Substitutions in a nanobody against a Gemmiger helix-turn-helix regulator

The surface this nanobody covered on its target, a helix-turn-helix transcriptional regulator from Gemmiger, comprised one face of a helix, a loop and helical turn near the C-terminus, and part of the N-terminal tail. All structures and binding effects described here were computed, and none was measured.

Target sequence: MKYTATTSPPNRQNHLQVLRLSRGLSQSALAAAVGVSTRTVKYWEHGQRTPKATSLLALAHHFDVPPESLLP

Starting nanobody: QVQLQESGGGLVQAGGSLRLSCAASGSTSNINLMGWYRQAPGKEREFVATINRRGDTNYADSVKGRFTISRDNAKNTVYLQMNSLKPEDTAVYYCAVLIVDRYSGGRIYYYWGQGTQVTVSS

Numbering runs sequentially along each chain, without an antibody scheme. Each trial was compared with the parent, meaning the best design up to that point.

Trial 1. L98N replaced a CDR3 leucine that rested against Leu19 on the target helix. It was predicted to be strongly deleterious, and the variant could not be placed reliably on the target. Asparagine is close to leucine in size, so the likely problem was putting a polar amide against a hydrophobic side chain.

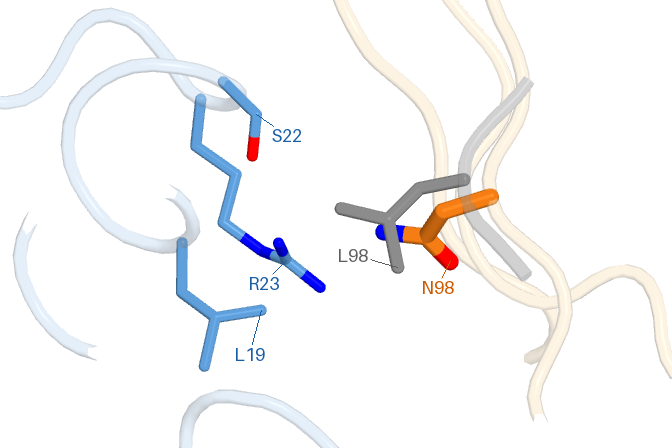
L98N overlaid on the parent's pose near target Leu19, Ser22 and Arg23, with the old side chain gray, the new one orange and target residues blue. These views use one predicted model apiece and draw its polar contacts as dashes; some don't hold up in repeat predictions, and the text doesn't count them.

Trial 2. G106Q+I108T changed two CDR3 residues: Gly106, whose backbone hydrogen-bonded to target Ser69, and Ile108, which lay against target His15 and Leu19. The pair was predicted to be highly deleterious. No dependable binding mode emerged. Crowding at the glycine site or a weakened hydrophobic contact could each have been responsible.

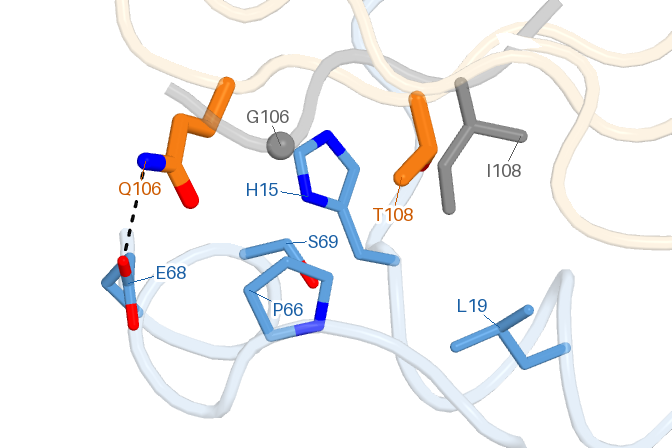
G106Q+I108T with target His15, Leu19, Pro66, Glu68 and Ser69.

Trial 3. N58D+R102Y altered CDR2 Asn58, which grazed target Arg23 and Leu25, and CDR3 Arg102, which leaned on target Pro66. A strongly deleterious effect was predicted, with no trustworthy model of the complex. Both substitutions made the binder's net charge more negative, but their contributions could not be separated.

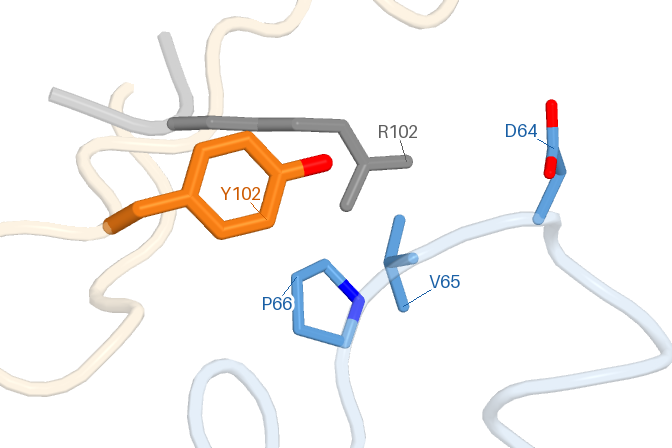
R102Y beside target Asp64, Val65 and Pro66.

Trial 4. R102L changed only the arginine lying against target Pro66. This was predicted to be severely deleterious, and the binder's position became uncertain. Leucine can pack against proline, so hydrophobicity alone was apparently insufficient. Arginine's reach, or its charge near target Asp64, may have mattered.

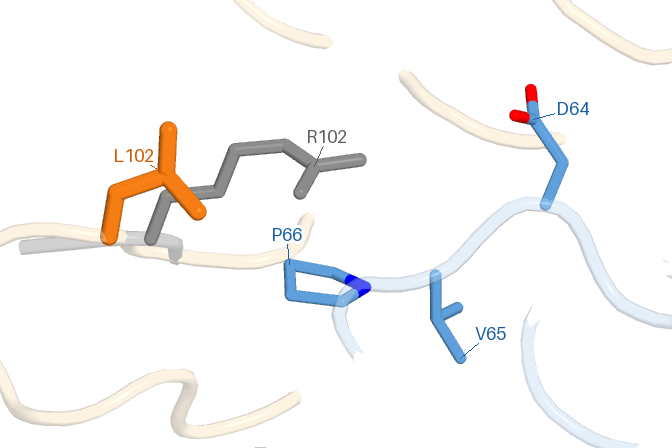
R102L beside target Asp64, Val65 and Pro66.

Trial 5. I108T, now alone, replaced the isoleucine covering target His15 and Leu19. It was predicted to be strongly deleterious, leaving no credible docking geometry. Threonine keeps the branched shape but is smaller and carries a hydroxyl, which probably suited this nonpolar patch poorly. This substitution could have accounted for trial 2, so the effect of G106Q remained unknown.

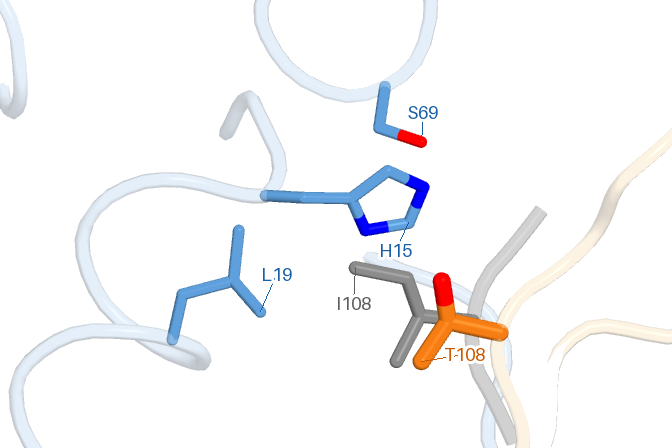
I108T overlaid on the parent's pose, with target His15, Leu19 and Ser69.

Trial 6. R102K+Y109F exchanged the arginine at target Pro66 and a CDR3 tyrosine that brushed target Thr6 and Thr7. The combination was predicted to be deleterious, and the starting design remained the parent. The complex was again uncertain, although the penalty was smaller than in the other Arg102 trials. Keeping the positive charge may have partly compensated, but the second substitution clouded that comparison.

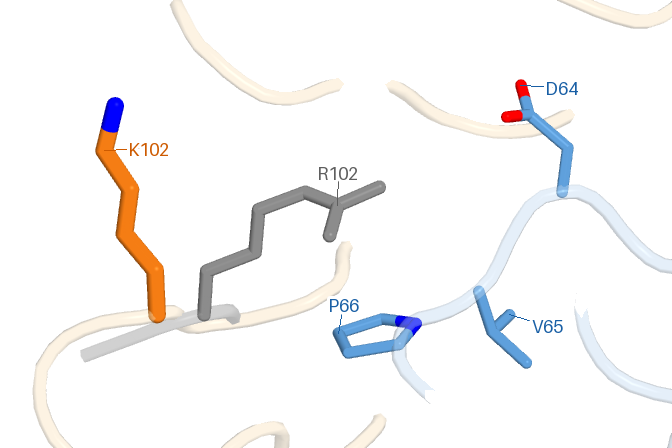
R102K beside target Asp64, Val65 and Pro66.

Trial 7. Y110F removed the hydroxyl from a CDR3 tyrosine that sat against target Ser22. It was predicted to be beneficial, and the variant became the parent. Phe110 kept the Ser22 contact and also reached target Tyr3, while framework Gln5 and Gln114 lost their packing against target Lys2 and Tyr3, respectively. The hydroxyl had no evident hydrogen-bond partner on the target, so removing it may have lowered the cost of shedding water.

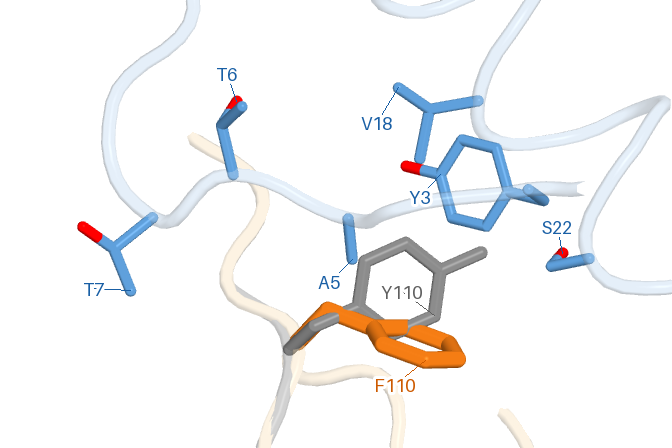
Y110F among target Tyr3, Ala5, Thr6, Thr7, Val18 and Ser22.

Trial 8. Y103G+G105R changed CDR3 Tyr103, which had no persistent target contact, and Gly105, whose backbone hydrogen-bonded to target Arg12. Together they were predicted to be beneficial, and both were carried forward. Gly103 made no lasting contact either, and Arg105 kept the backbone bond while bringing its positive charge close to that of Arg12. These contacts did not explain the gain. Moving the glycine might have let the loop bend more favorably.

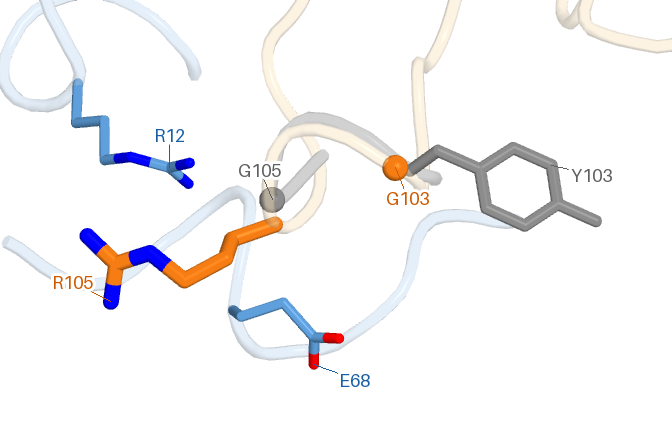
Y103G+G105R with target Arg12 and Glu68.

Trial 9. L33F+R105D replaced CDR1 Leu33, which contacted target Ser22 and Arg23, and the new arginine beside target Arg12. The result was predicted to be strongly deleterious. Phe33 kept the same partners and binder Val100 gained a contact with target Val65, but Asp105 lost the Arg12 bond and only skimmed target Glu68. The missing bond, repulsion between the acids or the larger ring could all have contributed.

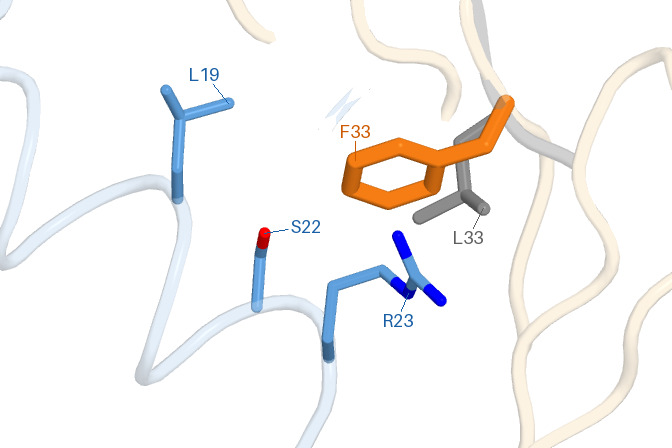
L33F with target Leu19, Ser22 and Arg23.

Trial 10. G106S+R107F altered the glycine bonded to target Ser69 and a CDR3 arginine lightly touching target Pro9, Pro10, Arg12 and His15. A large deleterious effect was predicted. The binder shifted on the target, Ser106 touched Ser69 without the backbone hydrogen bond, and Phe107 made only glancing contact with His15. Disturbed loop geometry was a plausible cause, though neither substitution was isolated.

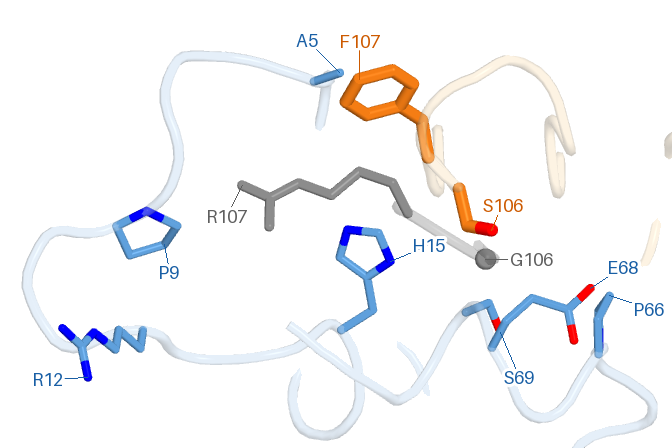
G106S+R107F with target residues including Pro9, Arg12, His15 and Ser69.

Trial 11. F110Y restored the hydroxyl to the ring lying against target Ser22. In this background, the reversion was predicted to be strongly deleterious. Tyr110 still touched Ser22, but CDR1 Asn32 lost its hydrogen bond to the backbone of target Phe63. This agreed with trial 7 and suggested that accommodating the hydroxyl could disturb other parts of the interface.

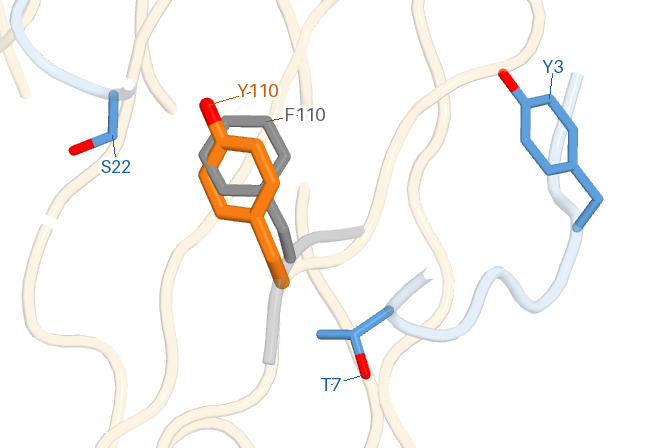
F110Y with target Tyr3, Thr7 and Ser22.

Trial 12. F110M swapped the same ring at target Ser22 for a flexible, nonpolar chain. Predicted to be beneficial, it became part of the parent. Met110 itself only grazed target Thr6. Elsewhere, binder Arg105 gained packing against target Arg12 and a hydrogen bond to the backbone of target Pro72, while binder Arg107 settled against target His15. The benefit was probably indirect, with removal of the ring letting the rest of CDR3 sit better.

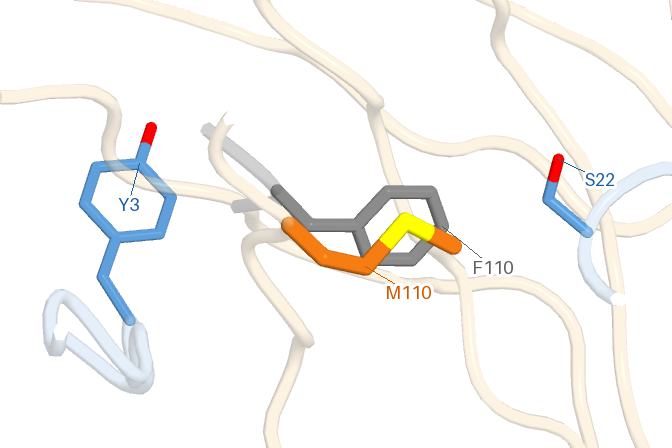
F110M with target Tyr3 and Ser22.

Trial 13. R54Y+L98S replaced CDR2 Arg54, whose initial salt bridge to target Asp64 had dwindled to a marginal contact, and the leucine against target Leu19. The pair was predicted to be severely deleterious, and no reliable complex was obtained. As in trial 1, a polar residue at position 98 was the likely culprit, but R54Y could not be excluded.

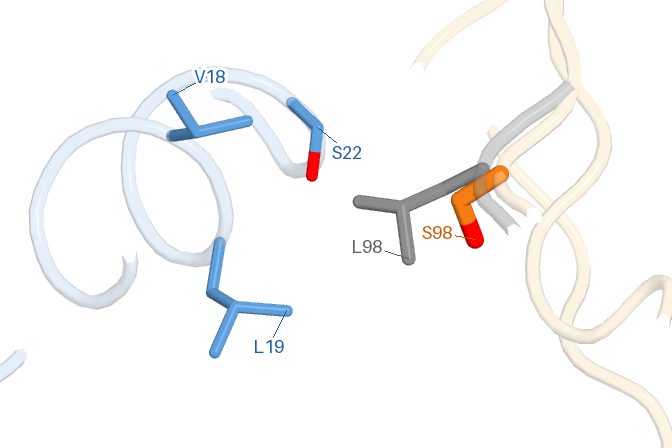
L98S overlaid on the parent's pose, with target Val18, Leu19 and Ser22.

Trial 14. G106H added a bulky side chain at the glycine bonded to target Ser69. It was predicted to be deleterious. His106 kept that backbone bond and packed against target Glu68 and Ser69, but neighboring Arg105 lost its packing with target Arg12 and its bond to target Pro72. Those losses apparently outweighed both the new contacts and the separation of the two positive charges.

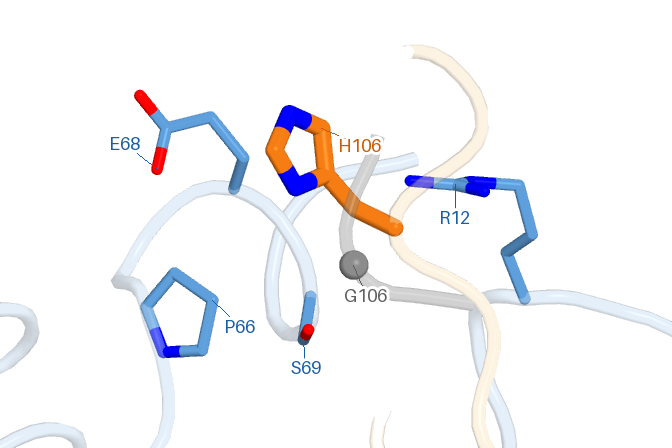
G106H with target Arg12, Pro66, Glu68 and Ser69.

Trial 15. S104Y+Y109F changed CDR3 Ser104 and Tyr109, which lightly touched target Arg12 and Thr7, respectively. The effect was predicted to be neutral, so the parent was kept. Tyr104 still only brushed Arg12, while Phe109 lay against target Ser8. Both positions seemed peripheral and tolerant, unless opposing effects had cancelled.

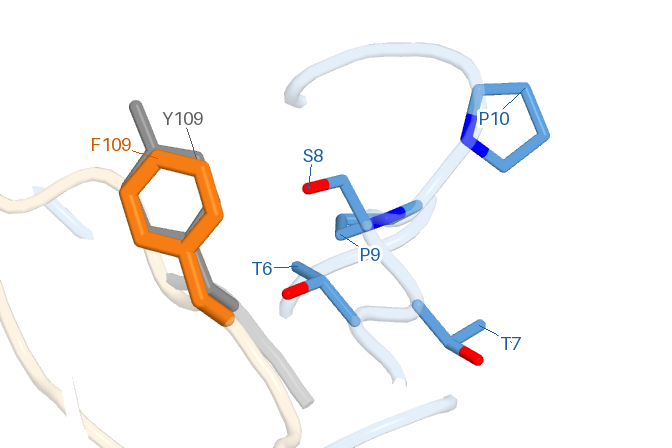
Y109F beside target Thr6, Thr7, Ser8, Pro9 and Pro10.

Trial 16. I108L replaced the isoleucine, by then against target His15, Val18 and Leu19, with its isomer. This was predicted to be neutral and was not carried forward. Leu108 retained His15 and Leu19, gave up Val18 and added a backbone hydrogen bond to His15. Set beside I108T, this suggested that nonpolar bulk mattered more than exact branching.

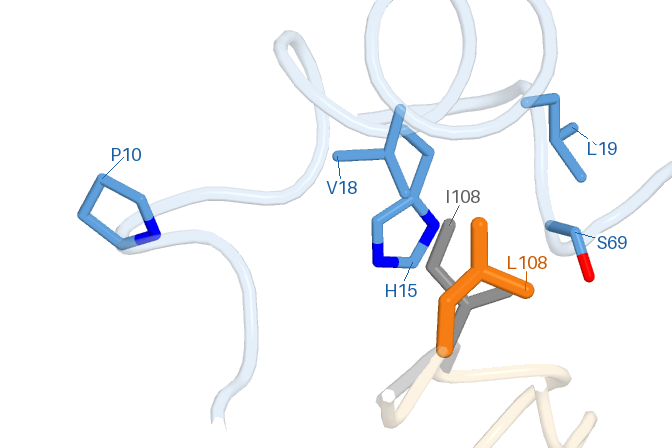
I108L with target Pro10, His15, Val18, Leu19 and Ser69.

The best design was the one from trial 12, carrying Y103G+G105R+Y110M, and it was predicted to be far better than the starting nanobody.

Final sequence: QVQLQESGGGLVQAGGSLRLSCAASGSTSNINLMGWYRQAPGKEREFVATINRRGDTNYADSVKGRFTISRDNAKNTVYLQMNSLKPEDTAVYYCAVLIVDRGSRGRIYMYWGQGTQVTVSS

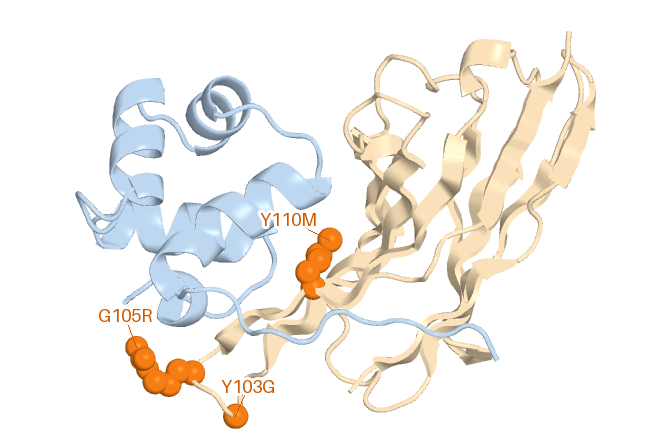
The whole final complex, with the target pale blue, the binder pale orange and the side chains that differ from the start as orange spheres.

For this target, the predictions favored hydrophobic cover over the helix around Leu19, supplied by binder Leu98 and either isoleucine or leucine at 108. Toward the target's C-terminus, they favored binder Arg102 alongside Val100 at Pro66, and glycine at 106 with its backbone bonded to Ser69. Binder Asn32, Leu33, Tyr37 and Phe47 held target Ser22 to Gly24, with Asn32 also reaching the Phe63 and Asp64 backbone, although none of these was varied alone.

The predicted gains came from CDR3: methionine over phenylalanine over tyrosine at 110, and Gly103 together with Arg105. The predictions argued against polar residues at 98 or 108, replacing Arg102, and a tyrosine hydroxyl at 110. They also disfavored every variant with a side chain at 106, even one that added contacts of its own.